# A minibinder for a cyanobacterial AIG2-like protein

The starting design is an 85-residue helical minibinder set against the gamma-glutamylcyclotransferase AIG2-like domain-containing protein from Cyanobacteriota.

Target: MRVFVYGTLKPGEYNYQRYCQGKTIAEQSAIALGELFTLPVGYPALIPGEQPVRGFVLTFNDPQILADLDRLEGYSSQNPPNQNEYDRQQIEIWDEANRTLGFAWAYLMSRLQVERLGGVKIASGNWCYSPPLSS

Starting binder: SDLTAEEVLEIIFKELGDLLKENGLDTSKFEEAKEYFEKGKYIEAVESLAIAANGNLTQEQFMQLVDLMDEFYEKVLGKPFFPPV

Predicted structure:
């Protein structure tokens, strides 16, 4: 089971150790198409679009991980439209040489929800936690 | 942990408040969070605290705050505040 991550679950970002350390069987840099936003609350959101978004594909051998992520992301297949915090979709992913890597699960937000949370577009397509500048 | 949700939130307020004041950082969102908390608007309080912290802390400091905010949210809503994406 493969998940494309673009934010806090990337290696080196603040959710990776808690949810991914020692649980992945493969991790590879990858690119997806979308629009990436940073939220004032300190995590990103991905919406559908055509711009390169940099992340990683994480491979898990435990199917329970997807059910756990669904709960953590506020997704249920049983919810009516617009009750999910994130939607879970299969998206195409690519390597650094623009060769397809097939499809992976990803968690996307709606544009409306990004706007409600005050999202700011990331033109580079690459999110990281931004520590304060040295004073 | 054995702490109540309110005790966890009090720790968040103390630790973030101390960091902001000791470093002369903007406290406006922190004060907004206090107002939300006094009104029992815990979701809005945690959102304001996250905004106050984001970009003002090192990643190591922010991760400790993430753990506390996620603990509070788990006790109140059964899920973390910071979604793993």
């Amino acid at each position: 089971m493969r998940v494309f991550v673009y934010g806090t679950l990337k290696p080196g970002e603040y959710n990776y150790q808690r949810y991914c350390q020692g649980k992945t069987i493969a991790e590879q840099s990858a690119i997806a198409l979308g629009e990436l936003f940073t939220l004032p609350v300190g995590y990103p959101a991905l919406i559908p679009g055509e711009q390169p978004v940099r992340g990683f594909v994480l491979t898990f051998n435990d199917p329970q991980i997807l059910a756990d992520l669904d709960r953590l992301e506020g997704y249920s297949s049983q919810n009516p439209p617009n009750q999910n915090e994130y939607d879970r979709q299969q998206i195409e992913i690519w390597d650094e040489a623009n060769r397809t890597l097939g499809f992976a699960w990803a968690y996307l937000m709606s544009r409306l929800q990004v706007e409600r949370l005050g999202g700011v577009k990331i033109a580079s397509g690459n999110w990281c936690y931004s520590p304060p500048l040295s004073s | 942990s054995d702490l109540t949700a309110e005790e966890v939130l009090e720790i968040i307020f103390k630790e973030l408040g101390d960091l902001l004041k000791e470093n002369g950082l903007d406290t406006s969102k922190f004060e907004e969070a206090k107002e939300y908390f006094e009104k029992g608007k815990y979701i809005e309080a945690v959102e304001s605290l996250a905004i106050a912290a984001n970009g003002n802390l090192t990643q190591e400091q922010f991760m400790q705050l993430v753990d506390l905010m996620d603990e509070f949210y788990e006790k109140v809503l059964g899920k973390p505040f910071f979604p793993p994406v």

Binder helix 3 rests against target P40, V41 and G42, and helix 4 lies across target Y14, R18 and Y129. The binder's tail ends among target residues including Y6, T8 and Y86.

All structures and outcomes here are model predictions, and experiments might show something different. Each round edits the incumbent, the best design so far. Residues belong to the binder unless marked as the target's.

## Helix 3 and the loops

Q: In round 1, does N54T/K79R make the binder attach better? N54 hydrogen-bonds to the backbone of target P40, and K79 forms a salt bridge with target E85.

A: Yes, it is predicted to attach better, and both edits are kept. T54 bonds to the backbone of target V41 instead, R79 keeps the bridge, and Q59 loses its bond to target G12. Either new side chain may offer better bonding geometry.

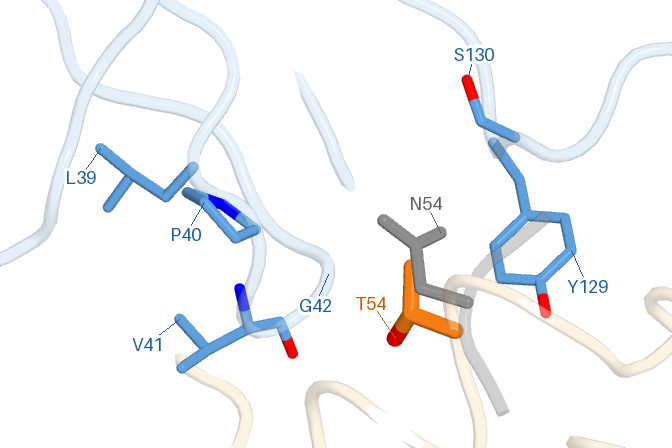
N54T, old side chain gray and new orange, with target residues including P40, V41 and G42 in blue. Only one of the repeated predictions is pictured each time, with dashes for its possible hydrogen bonds; the discussion ignores those that don't recur across predictions.

Q: What does N56M/G78I do to binding in round 2? N56 has no stable contact, while the G78 backbone bonds to target R71.

A: It greatly impairs predicted binding. The binder cannot be placed reliably, so contacts offer no explanation.

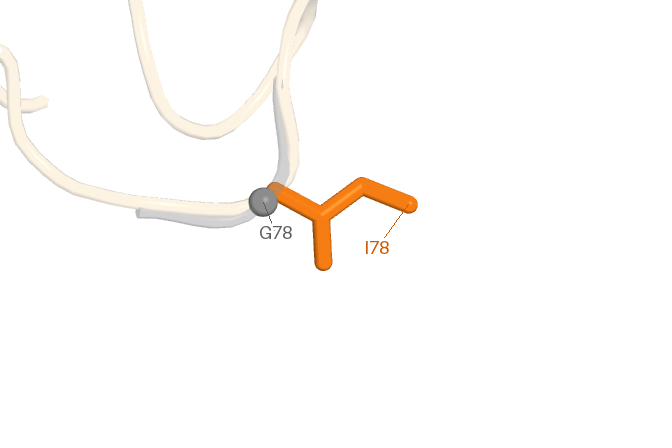
G78I, with no target residue near enough to draw.

Q: Does G55M/T58P render the binder less effective in round 3? G55 has no regular partner, and T58 grazes target Y129.

A: No, it is modelled as more effective and becomes the incumbent. M55 meets target P132, while P58 brushes target Y129 and P131. Added nonpolar contact, a stiffer loop or both may help.

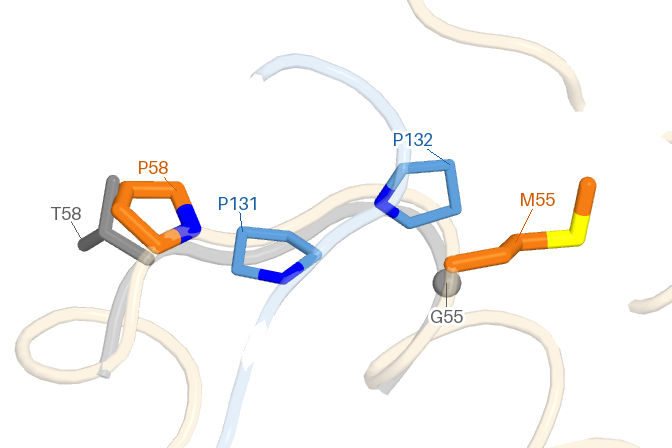
G55M/T58P beside target P131 and P132.

## Helix 4, its flanks and the tail tip

Q: Is E15R/E74L an improvement in round 4? E15 makes no lasting contact, and E74 pairs with target R71.

A: No, computed binding is about the same, and the incumbent stays. Neither new residue engages the target, and both the salt bridge and the G78 bond to target R71 disappear, suggesting that these links are dispensable.

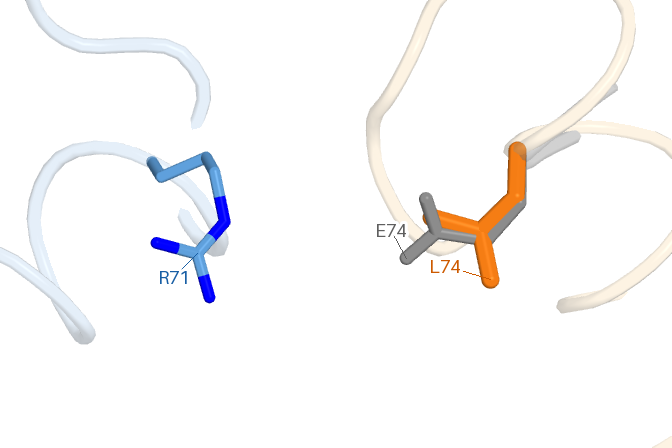
E74L beside target R71.

Q: After F62H/F81R in round 5, does the binder attach better? F62 lies against target Y14 and Y129, and F81 against target V41.

A: No, it is expected to attach far less well. No dependable bound arrangement emerges, perhaps because polar groups replace two hydrophobic rings.

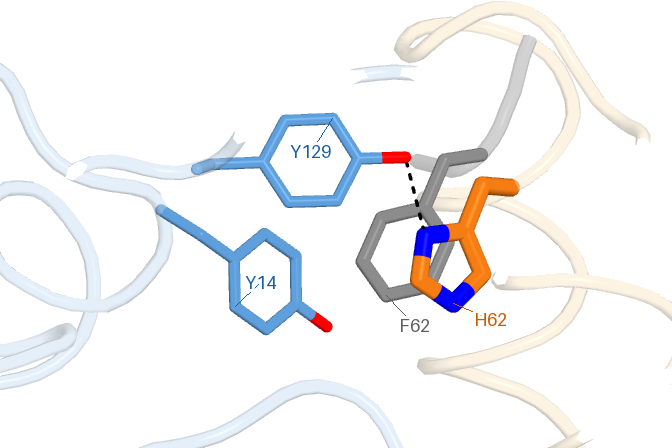
F62H with target Y14 and Y129.

Q: How does F62W/V85L affect binding in round 6? F62 touches target Y14 and Y129. V85 nestles against target Y6, P44 and Y86, bonding backbone to backbone with target G7, T8 and L9.

A: It impairs predicted binding. W62 trades target Y14 for G42, and L57 loses its bond to target Y129. The backbone pairing of L85 shifts to target Y6 and G7. Either larger side chain may displace its neighbours.

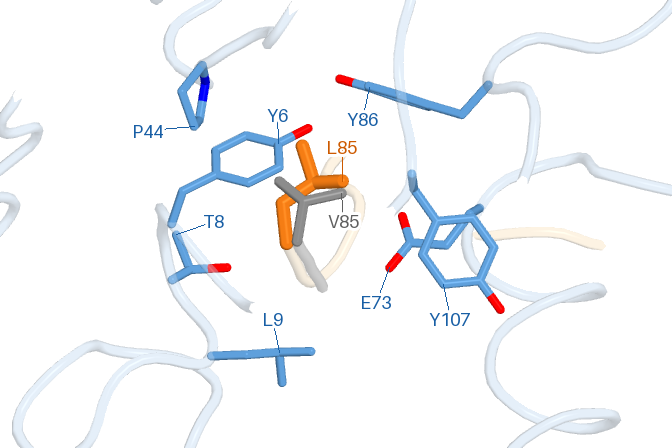
V85L among target Y6, T8, P44 and Y86.

Q: Does E47R/L57V make the binder less effective in round 7? E47 forms a salt bridge with target R116, and the L57 backbone bonds to target Y129.

A: Yes, far less effective in the prediction. Both links give way to glancing contacts. Arginine cannot replace the acid in that bridge, and valine's branching near the backbone may distort the loop.

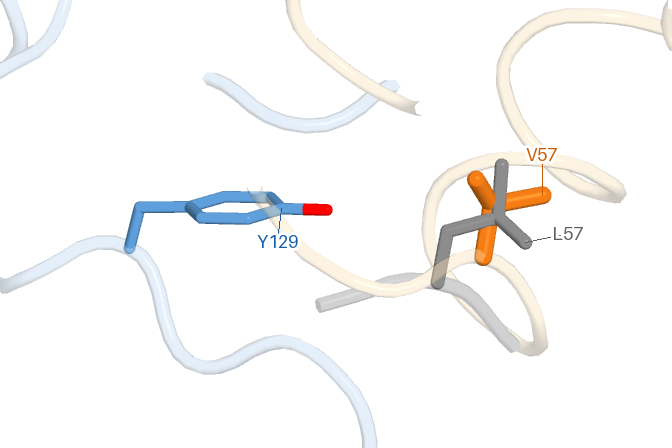
L57V beside target Y129.

Q: Does N56H/V85Y represent an improvement in round 8? N56 skims target P132 and L133, while V85 sits against target Y6, P44 and Y86.

A: No, it is a large predicted regression. H56 has no stable contact. Y85 keeps its backbone bonds but leaves target P44 for E73 and Y107, suggesting that the ring is too bulky to sit as valine does.

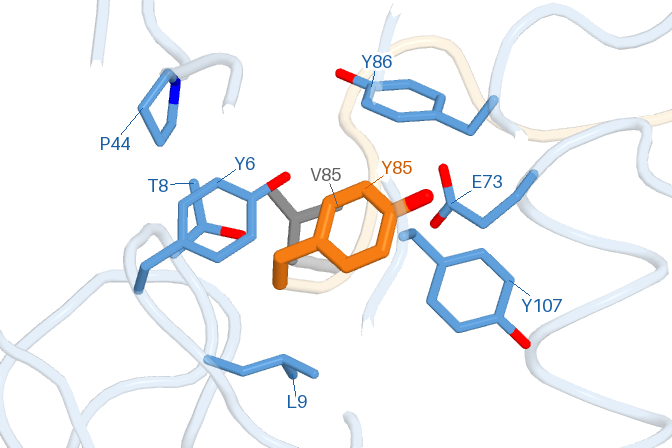
V85Y among target Y6, P44, E73 and Y107.

Q: Does the binder attach better with F62M/R79E in round 9? F62 contacts target Y14 and Y129, and R79 pairs with target E85.

A: No, modelled attachment is much weaker. M62 retains only target Y129, and E79 puts a negative charge near target E85. Repulsion and lost aromatic contact could both contribute.

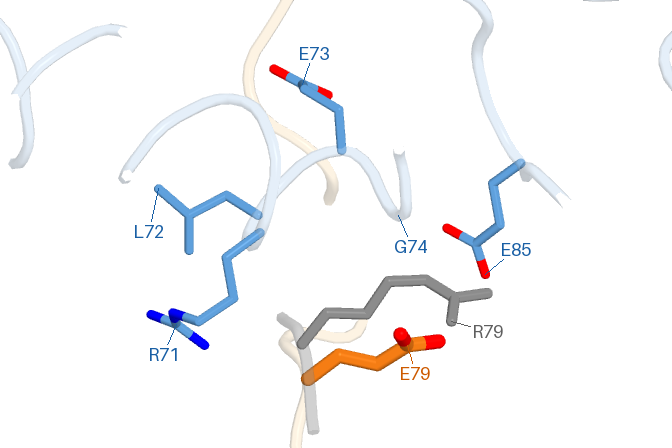
R79E near target R71, L72 and E85.

## The loops on either side of helix 4

Q: What does N56S/P58I do in round 10? N56 lightly touches target P132 and L133, as P58 does target Y129 and P131.

A: It sharply impairs computed binding. S56 loses touch, and I58 grazes only target Y129. Such small contact changes explain little, though proline may have been shaping the loop.

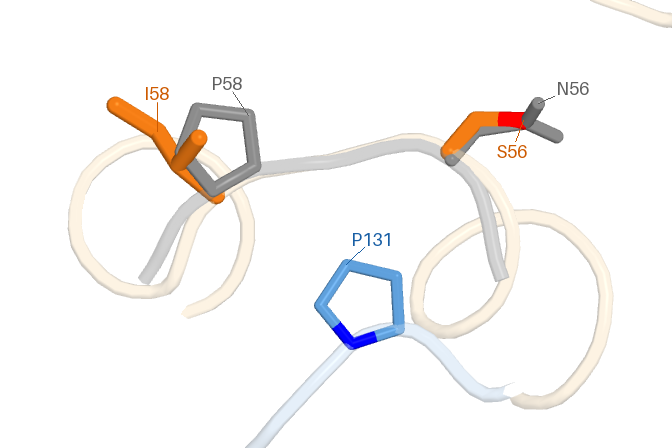
N56S/P58I near target P131.

Q: Does N56Q/Q59M leave the binder less effective in round 11? N56 brushes target P132 and L133, and Q59 leans on target Y129.

A: No, it is predicted to be more effective, and both edits carry forward. M59 reaches target Y14 as well as Y129, and Q56 skims target P131, L133 and S134. T54 switches its bond to target P40 and settles against target V41 and Y129. Methionine plausibly suits the aromatic surface, but neither edit is tested alone.

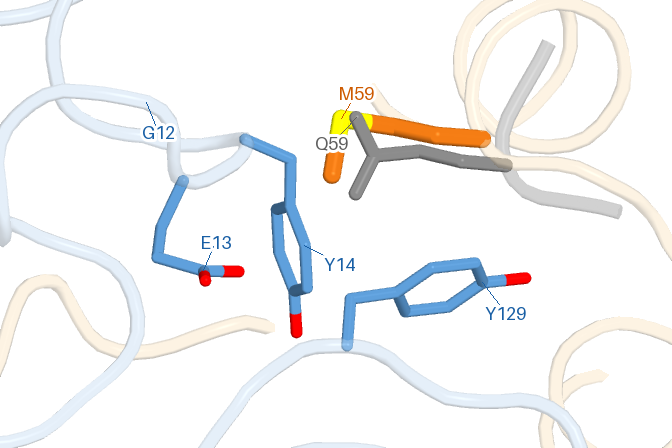
Q59M with target Y14 and Y129.

Q: Is P58A/P80N an improvement in round 12? P58 grazes target Y129, and P80 rests on target L72.

A: No, the prediction is a steep regression. Both replacements keep those partners, so contacts do not explain it. Losing the prolines may make the loops too flexible.

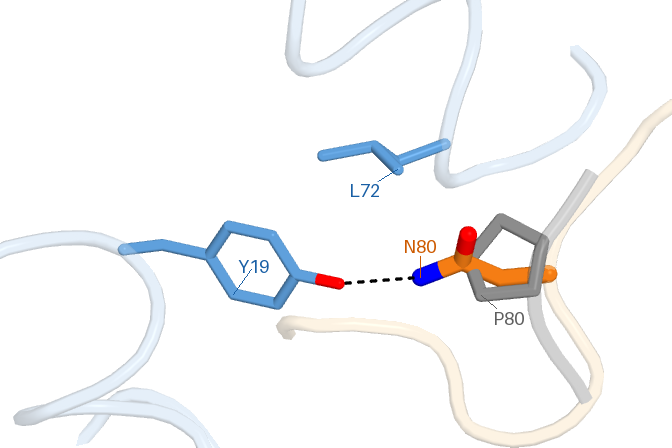
P80N near target Y19 and L72.

Q: After M55N/F82S in round 13, is attachment better? M55 lies along target P132 and L133, with a backbone bond to the latter. F82 touches target Y14, and its backbone bonds to target N15.

A: No, it is expected to be far worse. N55 moves to target Y129 and S130, and T54 loses several contacts. S82 keeps its partners and adds a bond to target N15, which may not repay the lost hydrophobic surface.

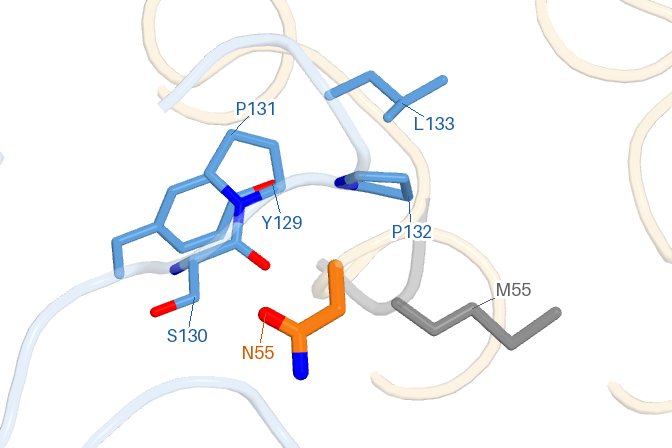
M55N beside target Y129, S130, P132 and L133.

## The faces of helices 3 and 4

Q: What does I51W/L57Y do to binding in round 14? I51 covers target P40 and V41, and the L57 backbone bonds to target Y129.

A: It severely impairs modelled binding. W51 loses target V41, Y57 lacks the backbone bond, and M55 lets go of target L133. The bulky rings may unseat this region.

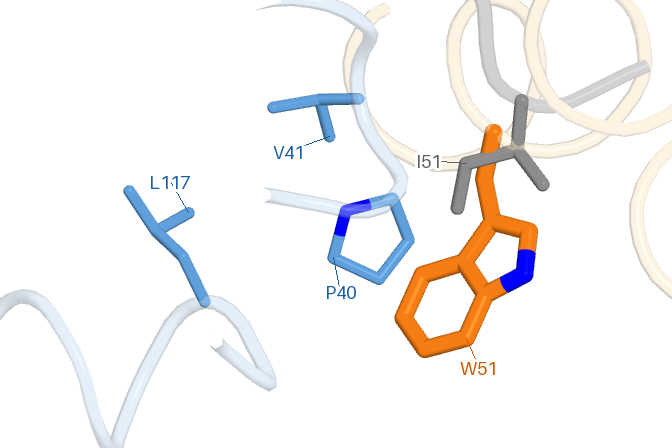
I51W near target P40, V41 and L117.

Q: Does Q56G/F62R render the binder less effective in round 15? Q56 skims target P131, L133 and S134, while F62 meets target Y14 and Y129.

A: Yes, much less effective by prediction. G56 loses contact, and R62 gains a bond to the backbone of target S130 but gives up target Y14. A charged chain probably substitutes poorly for the ring, and glycine may loosen the loop.

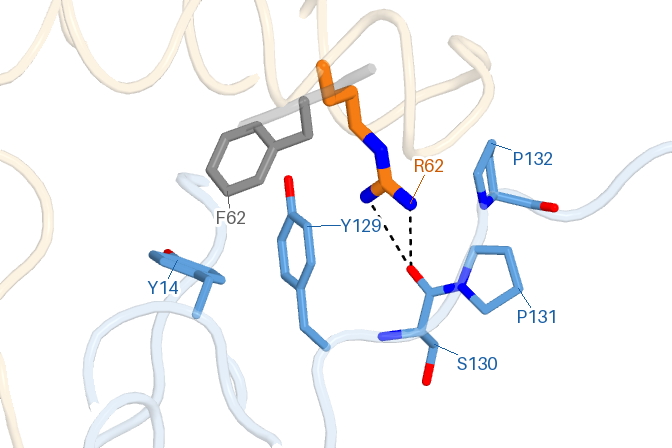
F62R with target Y14, Y129 and S130.

## Along the tail

Q: Is Q56I/P84D an improvement in round 16? Q56 brushes target P131, L133 and S134. P84 tucks among target L9, N15, Y19, L72 and E73.

A: No, it is a large computed regression. I56 makes only light contact. D84 gains hydrogen bonds but loses target L72 and sits near the like charge of target E73, probably a poor setting for an acid.

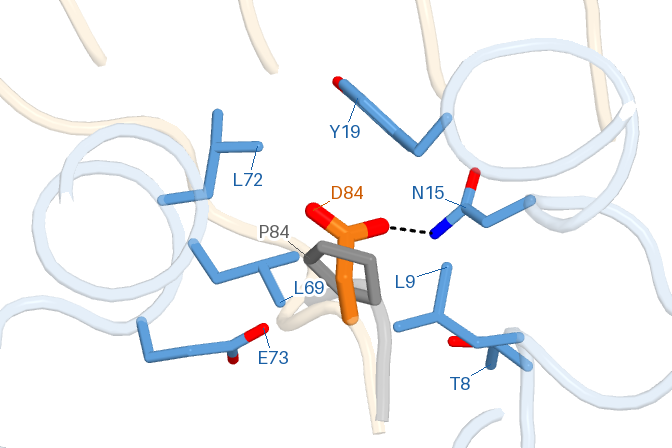
P84D among target L9, N15, L72 and E73.

Q: Does A53T/P84D attach better in round 17? A53 just reaches target Y129, and P84 occupies the site lined by target L9, Y19 and L72.

A: No, predicted attachment is far poorer. T53 still grazes target Y129, D84 again approaches target E73, and V85 loses backbone pairing with target T8 and L9. The repeat implicates P84D without isolating it.

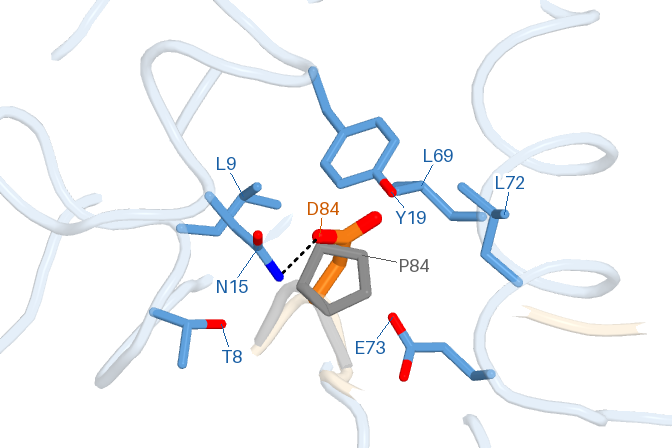
P84D with target T8, L9, L69 and E73.

Q: How does F81M/F82S change binding in round 18? F81 presses against target V41, and F82 against target Y14.

A: It strongly impairs expected binding. M81 only skims target V41 and Y43. S82 keeps its partners, but P83 loses its bond to target N15. The rings may help seat the tail.

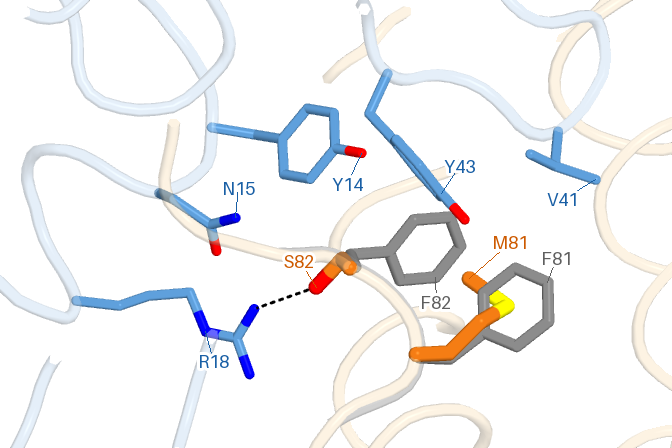
F81M/F82S with target Y14, N15, V41 and Y43.

Q: Does P80W/V85L make the binder less effective in round 19? P80 touches target L72, and V85 sits against target Y6, P44 and Y86.

A: Yes, far less effective as modelled. W80 adds contact with target R18 and a backbone bond to target L72. However, L85 again loses backbone pairing with target T8 and L9, and M55 leaves target P132 and L133. A bulkier tail may shift the whole binder.

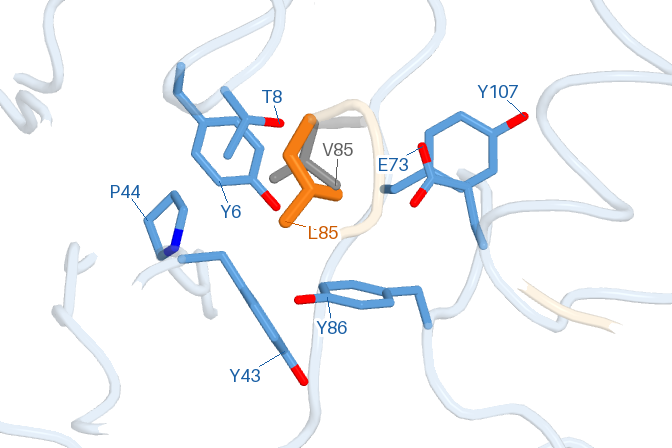
V85L among target Y6, T8, P44 and Y86.

## The whole interface

The best design is the incumbent from round 11, carrying N54T/G55M/N56Q/T58P/Q59M/K79R. It is predicted to bind far better than the start, with a confidently modelled interface.

Final binder: SDLTAEEVLEIIFKELGDLLKENGLDTSKFEEAKEYFEKGKYIEAVESLAIAATMQLPMEQFMQLVDLMDEFYEKVLGRPFFPPV

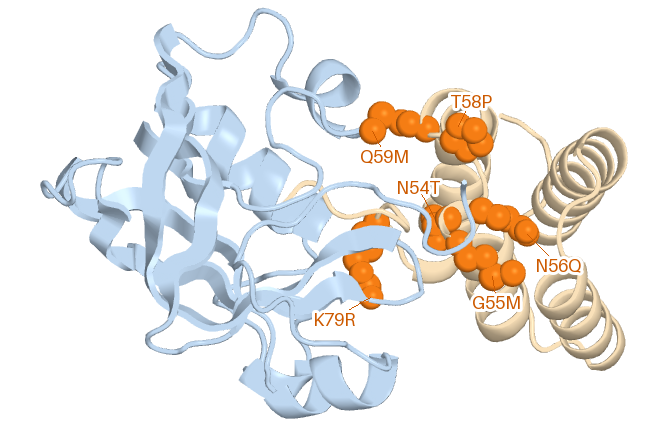
The final complex, with the target pale blue, the binder pale orange and side chains changed from the start as orange spheres.

Because edits come in pairs, preferences at single positions are inferences. In the tail, the predictions favor a positive residue at 79 facing target E85, prolines at 80 and 84, and phenylalanines at 81 and 82. They also favor a compact valine at 85, whose backbone pairs with target G7, T8 and L9.

Along the helices, they favor I51 and T54 against target P40 and V41, M55 against target P132 and L133, and hydrophobic M59 and F62 against target Y14 and Y129. The connecting loop fares best with Q56, L57 and P58, and the acid at 47 appears worth keeping for target R116.

The predictions disfavor acids near target E73 or E85, extra bulk at 51 or 85, and every tested replacement of F62. New hydrogen bonds do not appear to make up for lost hydrophobic fit or a disturbed backbone.